# Side-chain preferences of a minibinder against a Massarineae serine hydrolase domain

The starting design was an 88-residue helical minibinder, modelled against a serine hydrolase domain-containing protein from Massarineae. All structures and binding outcomes described here were computed, and none was measured experimentally.

Target sequence: MRFLCLHGMGTNERVMKMQIASLCHALGDHHEYDFVEGSIPCSPTPGIAQFLTVGEEAETFCFYEPNSAKSILTALADLAWYIASEGPYQGVIGFSQGAALAATLMIKQGRNHYSTVHPLFQCAIFLCAGAPYDPVALDQGKAVLLEAKPDAPSIRVATAHVVGEKDDALAASLALVEQCDPRNHRVYMHAGGHDVPREVQGVRRMISVVEEVLHLASHAQ

Starting design: MRRRRKLSDGRKEAESEFGENGIEELKRLVKDDADDEIIELIRRMKDSGVDPEKVLRLLNFLALFYSDNPESKDDVIEEVEDILEEAR

Binder helices 1, 2 and 4 gathered around W81, on a helix of the target, and binder F65 lay against a largely hydrophobic patch nearby. On one flank, the binder's basic N-terminal loop ran along the target strand carrying D34 and E37. On the other, binder helix 5 met the target segment around Y114. Each design was made from the running best and compared with it.

## The hydrophobic contacts and the N-terminal segment

The mutation F to A at position 65, in binder helix 4, weakened predicted binding. The phenylalanine had rested against target L76, A77, A80, L105 and K108, whereas alanine kept no consistent contact with the target. Neighbouring binder L64 also shifted from target K108 to N112. A methyl group was probably too short to cover this patch, and F65 was retained.

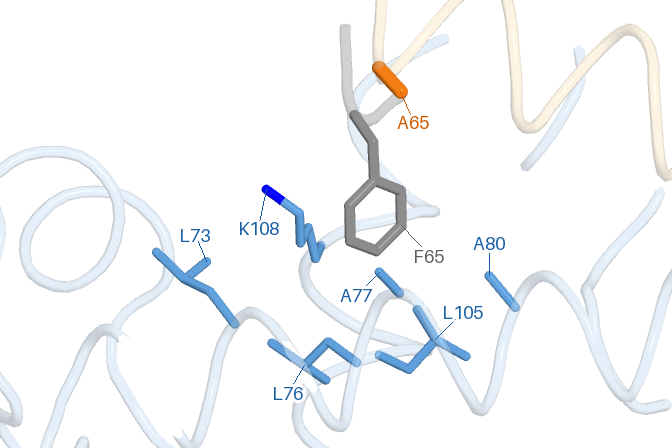
F to A at binder position 65, with the old side chain in gray, the new one in orange, and target residues including L76, A77, A80, L105 and K108 in blue. The close-ups each come from a single predicted structure, whose polar contacts are dashed; a bond that most other predictions lack is treated as absent in the text.

Changing R to H at position 4 left predicted affinity about the same. In the binder's N-terminal loop, the arginine had formed salt bridges with target E37 and E59. Histidine, shorter and mostly uncharged, instead lay against target E13 and hydrogen-bonded to it. The new interaction may have offset those lost, and the mutation was not carried forward.

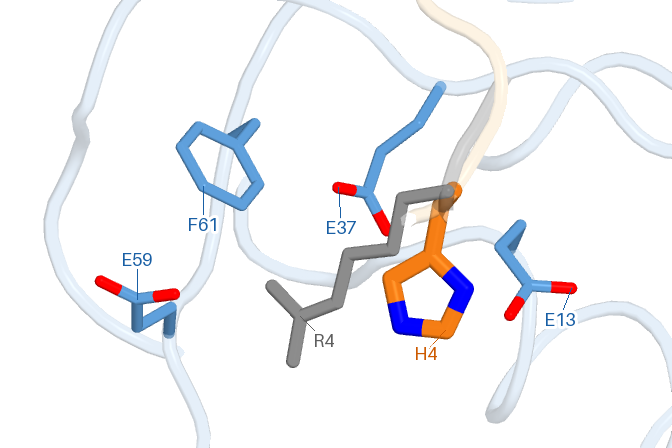
R to H at binder position 4, with target E13, E37, E59 and F61.

L to I at position 7, in binder helix 1, also had no clear predicted effect. Leucine had nestled among target V36, F63, D78, L79 and Y82, with a main-chain hydrogen bond to target E37. Isoleucine preserved all of this and also touched target G38. The site appeared to accept either branching pattern in an aliphatic side chain of this size, and L7 stayed.

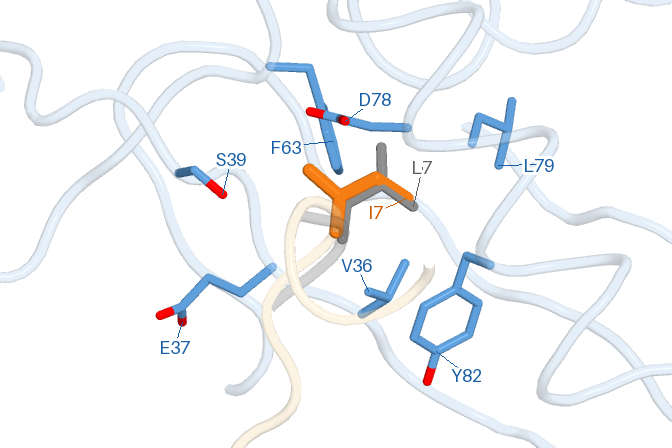
L to I at binder position 7, with target V36, E37, F63, D78, L79 and Y82.

A design with L to V at position 58 outperformed the starting design in silico. Both side chains reached from binder helix 4 to target W81, and the only added contact was between binder R57 and target G87. The smaller valine may have let the helix settle more comfortably against the target, although the contacts did not establish this. The design became the running best, and V58 was carried forward.

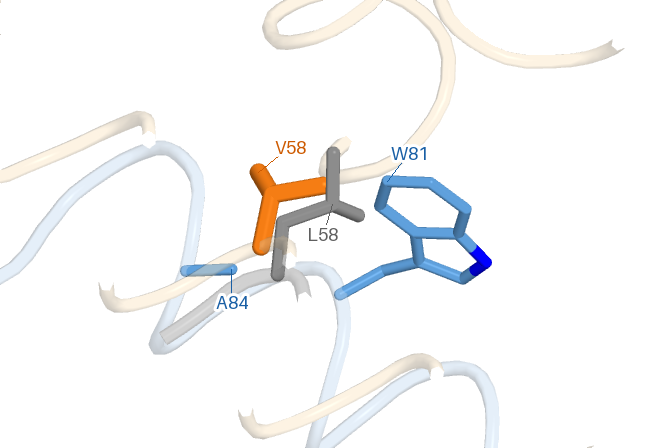
L to V at binder position 58, with target W81 and A84.

When R to K at position 4 was combined with K to Y at position 6, predicted affinity fell. Both original residues had formed salt bridges with target E37. The new K4 only grazed target E37 and E59. The new Y6 lay against target E37 and S39, without the salt bridge or the lysine's hydrogen bond to the backbone of target G38. Binder S8 also lost its hydrogen bond to target S39. Poorer charge pairing along this acidic edge was a plausible cause, but neither mutation was tested alone, and both were discarded.

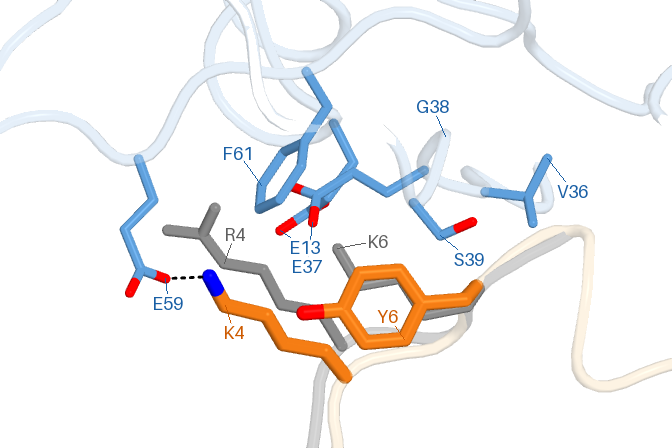
R to K at binder position 4 and K to Y at position 6, with target E13, E37, G38, S39 and E59.

S to A at position 8 made little difference to predicted binding. Removing the hydroxyl from this binder helix 1 residue abolished its hydrogen bond to target S39, leaving alanine in marginal contact with target S39 and D78. That bond evidently contributed little, as is common when water can substitute for a polar partner. The running best kept S8.

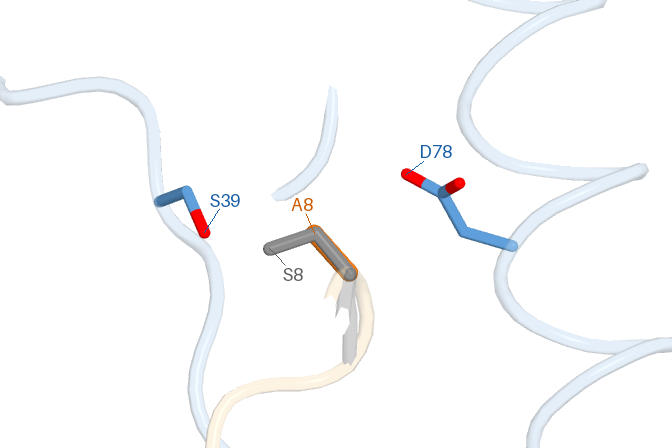
S to A at binder position 8, with target S39 and D78.

## The target's tryptophan-bearing helix and its acidic end

The predicted effect of A to L at position 14 was positive. From binder helix 1, alanine had touched only target W81, while leucine extended to target A84 and S85 as well. Binder F61 meanwhile exchanged its contact with target W81 for target I83, A84 and L120. The larger aliphatic side chain probably filled space that alanine had left open along the target helix. L14 joined V58 in the running best.

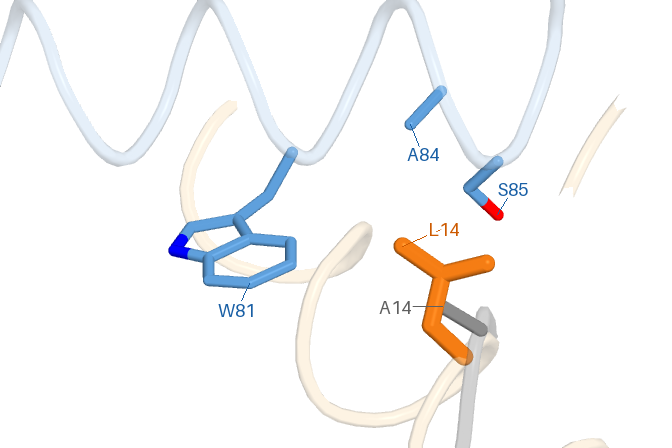
A to L at binder position 14, with target W81, A84 and S85.

With E to N at position 13, predicted affinity was essentially unchanged. The binder's glutamate had only skimmed target S85 and E86. Asparagine removed a negative charge near target E86 and hydrogen-bonded to it, while binder F61 moved back to target W81. Although the new pairing looked chemically favorable, it may have been too peripheral to matter, and it was not adopted.

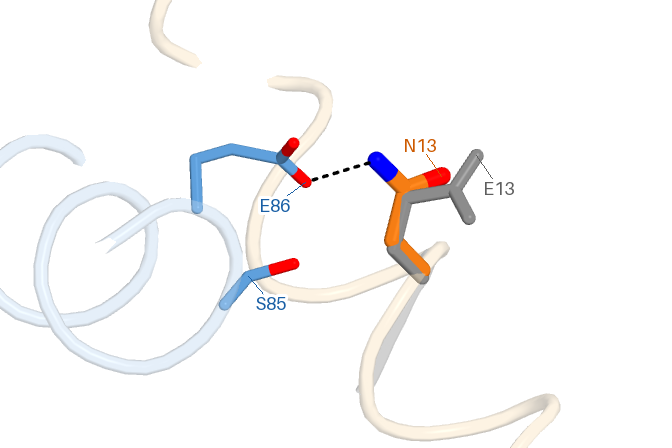
E to N at binder position 13, with target S85 and E86.

R to Q at position 5 gave a design that roughly matched the running best in silico. This binder loop arginine had formed salt bridges with target D34 and E86 and a hydrogen bond with target Y82, but it also sat near the like charge of target R2. Glutamine lay against target Y82 and preserved the main-chain hydrogen bond to target E37. Lost attraction and relieved repulsion may have cancelled out. R5 remained in place.

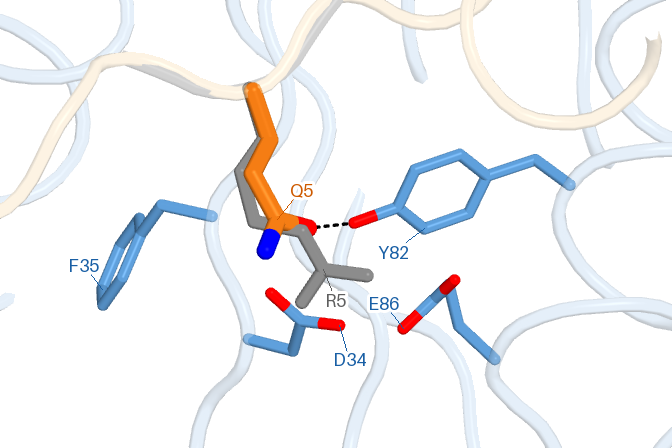
R to Q at binder position 5, with target D34, F35, Y82 and E86.

## The outer flanks and binder helix 4

Together, R to Q at position 2 and D to N at position 74 had a neutral predicted effect. Binder position 2 made no lasting target contact with either side chain. In binder helix 5, D74 had been only loosely associated with target N112, H113 and Y114, whereas N74 touched target Y114 and S115 and hydrogen-bonded to the Y114 backbone. However, binder N60 and I77 lost contact with target Y114, and binder E81 lost its hydrogen bond to target H118. The flank seemed to have traded contacts without net benefit, and neither mutation was kept.

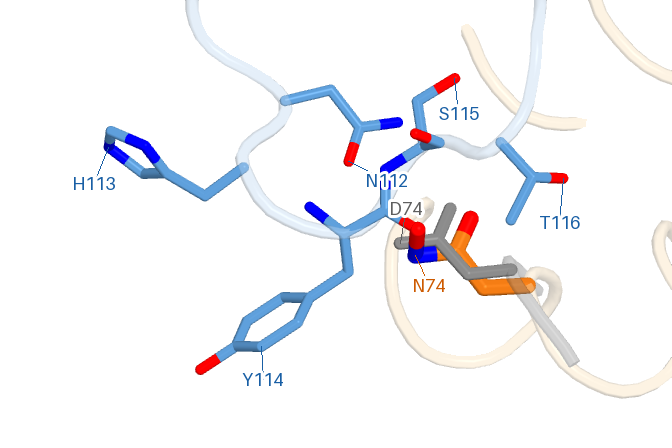
D to N at binder position 74, with target N112, H113, Y114 and S115.

Predicted binding held steady after F to L at position 65. Leucine still reached target A77 and K108, though not L76, A80 or L105, and binder P70 and E71 gained contacts with target N112 and H113, respectively. Set beside the alanine result, this suggested that the position needed a substantial hydrophobic side chain but not necessarily an aromatic ring. The running best retained F65.

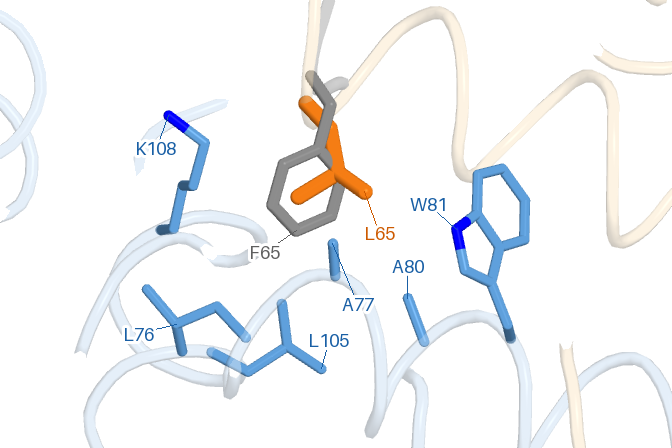
F to L at binder position 65, with target L76, A77, A80, L105 and K108.

The mutation L to Y at position 62 made predicted binding much weaker. Leucine and tyrosine both contacted target W81 from binder helix 4, and the only contact lost was between binder R57 and target G87. That contact had also disappeared in neutral designs, so it did not explain the drop. The bulky ring or its hydroxyl may have been hard to accommodate beside the tryptophan. L62 was kept.

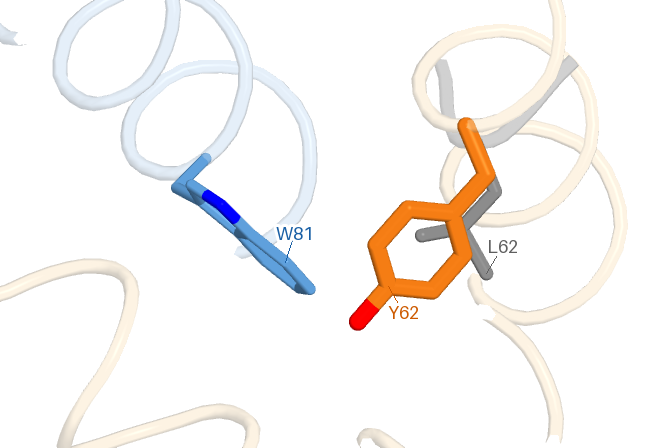
L to Y at binder position 62, with target W81.

## Binder helices 1 and 5

Predicted affinity rose when R to Y at position 11 was paired with I to L at position 77. Each new side chain kept its predecessor's partner: target W81 for position 11, and target Y114 for position 77. Binder N60 and the backbone of binder L64 gained hydrogen bonds to target N112 and K108, respectively, while binder F61 regained contact with target W81 and binder I23 lost it. An uncharged aromatic ring may have suited the tryptophan, but the gain could not be assigned to either mutation alone. Both entered the running best.

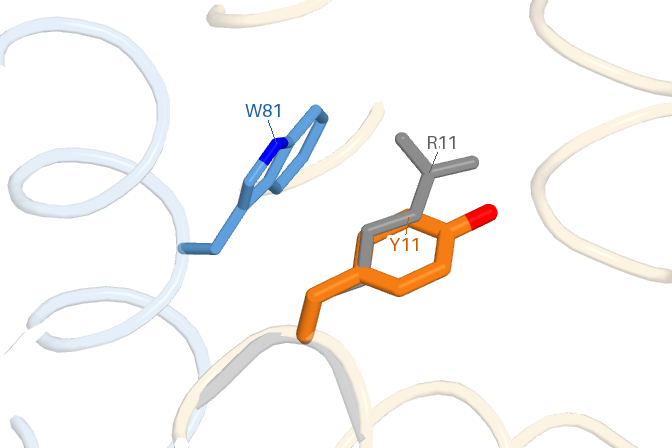
R to Y at binder position 11, with target W81.

L to F at position 14 had a strongly negative predicted effect. Phenylalanine touched target W81, A84 and S85, just as leucine had. However, binder K54 no longer lay against target S85, and binder R57 lost its hydrogen bond to the backbone of target A84. The rigid ring may have crowded the site and disturbed binder helix 4. Position 14 thus appeared to have a preferred size, with alanine too small and phenylalanine too large, and L14 stayed.

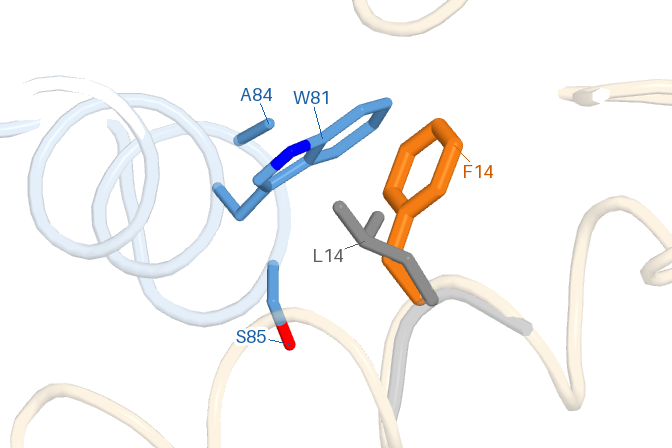
L to F at binder position 14, with target W81, A84 and S85.

D to Q at position 74 produced no appreciable change in predicted affinity. In the running best, this aspartate touched target H113 and hydrogen-bonded to the backbone of target H113 and Y114. Glutamine made no persistent target contact, and the hydrogen bonds from binder N60 and L64 to target N112 and K108 also disappeared. These polar contacts therefore seemed to add little. The mutation was not carried forward.

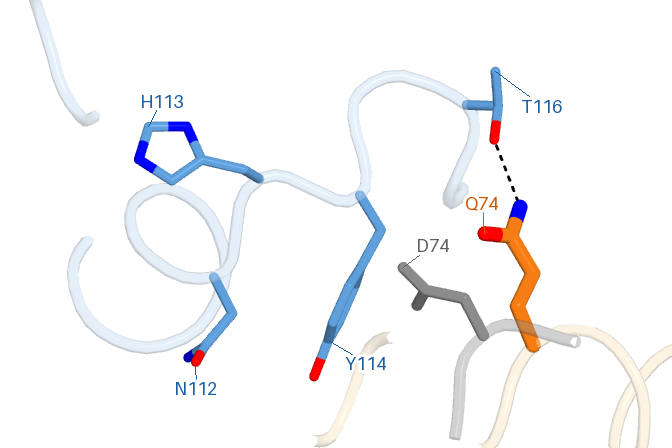
D to Q at binder position 74, with target N112, H113, Y114 and T116.

A design carrying Y to L at position 11 underperformed the running best in silico. Leucine still contacted target W81, but binder K54 no longer rested on target S85, and binder N60 lost its contacts with target N112 and Y114. Because binder L77 was present in both designs, this comparison isolated a preference for tyrosine over leucine, though it did not test tyrosine against arginine. The broad, flat ring may have complemented the tryptophan more closely, and Y11 was retained.

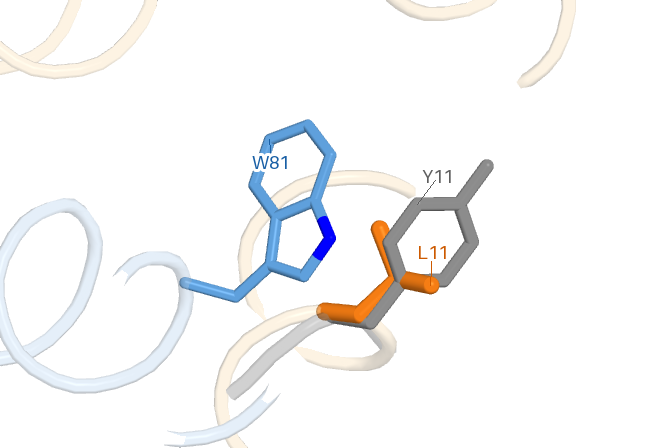
Y to L at binder position 11, with target W81.

Reversing a charge with E to R at position 13 left predicted binding about where it was. Glutamate had made only glancing contact with target S85 and E86, whereas arginine lay against E86 and formed a salt bridge with it. Elsewhere, binder N60, F61 and L64 lost interactions with target N112, W81 and K108, respectively. As with asparagine, a better partner for target E86 brought no net predicted benefit, so binder E13 remained.

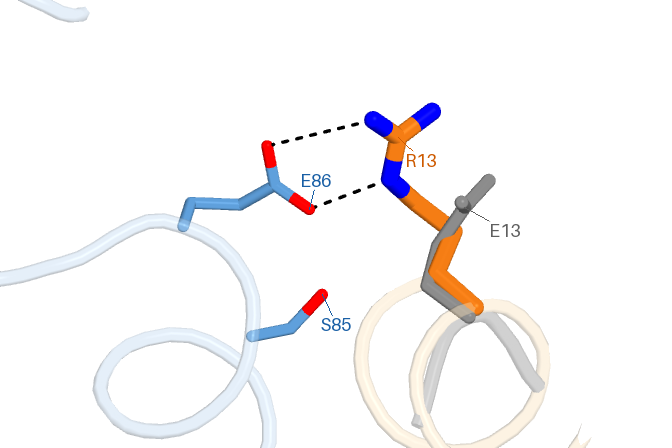
E to R at binder position 13, with target S85 and E86.

## The interface as a whole

The best design overall combined R to Y at position 11, A to L at position 14, L to V at position 58 and I to L at position 77. It far outperformed the starting design in silico, and its interface was predicted with confidence.

Final design: MRRRRKLSDGYKELESEFGENGIEELKRLVKDDADDEIIELIRRMKDSGVDPEKVLRVLNFLALFYSDNPESKDDVLEEVEDILEEAR

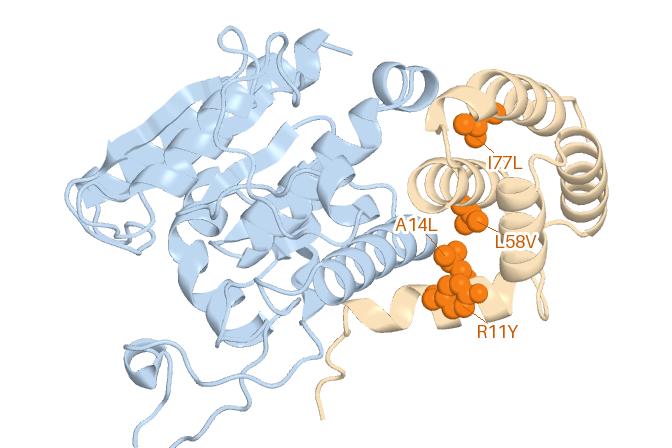
The final complex, with the target in pale blue, the binder in pale orange, and the side chains that differ from the starting design as orange spheres.

The predictions favored a closely fitted hydrophobic cluster around target W81. In the binder, this meant tyrosine over leucine at position 11, leucine over alanine at 14, valine over leucine at 58, and leucine at 62. Aromatic replacements at 14 and 62 caused the largest predicted losses and were the clearest changes to avoid. Binder position 65 called for a sizeable hydrophobic side chain, phenylalanine or leucine rather than alanine, and position 7 accepted leucine or isoleucine. Binder L77 was compatible with target Y114, but its own contribution was not isolated.

Beside target E37, the predictions favored keeping binder R4 and K6 over the lysine and tyrosine pair, although histidine at position 4 was tolerated. Adding or removing polar contacts at binder positions 5, 8, 13 and 74 made little difference. Predicted affinity depended most on the size and shape of the side chains surrounding the target's tryptophan.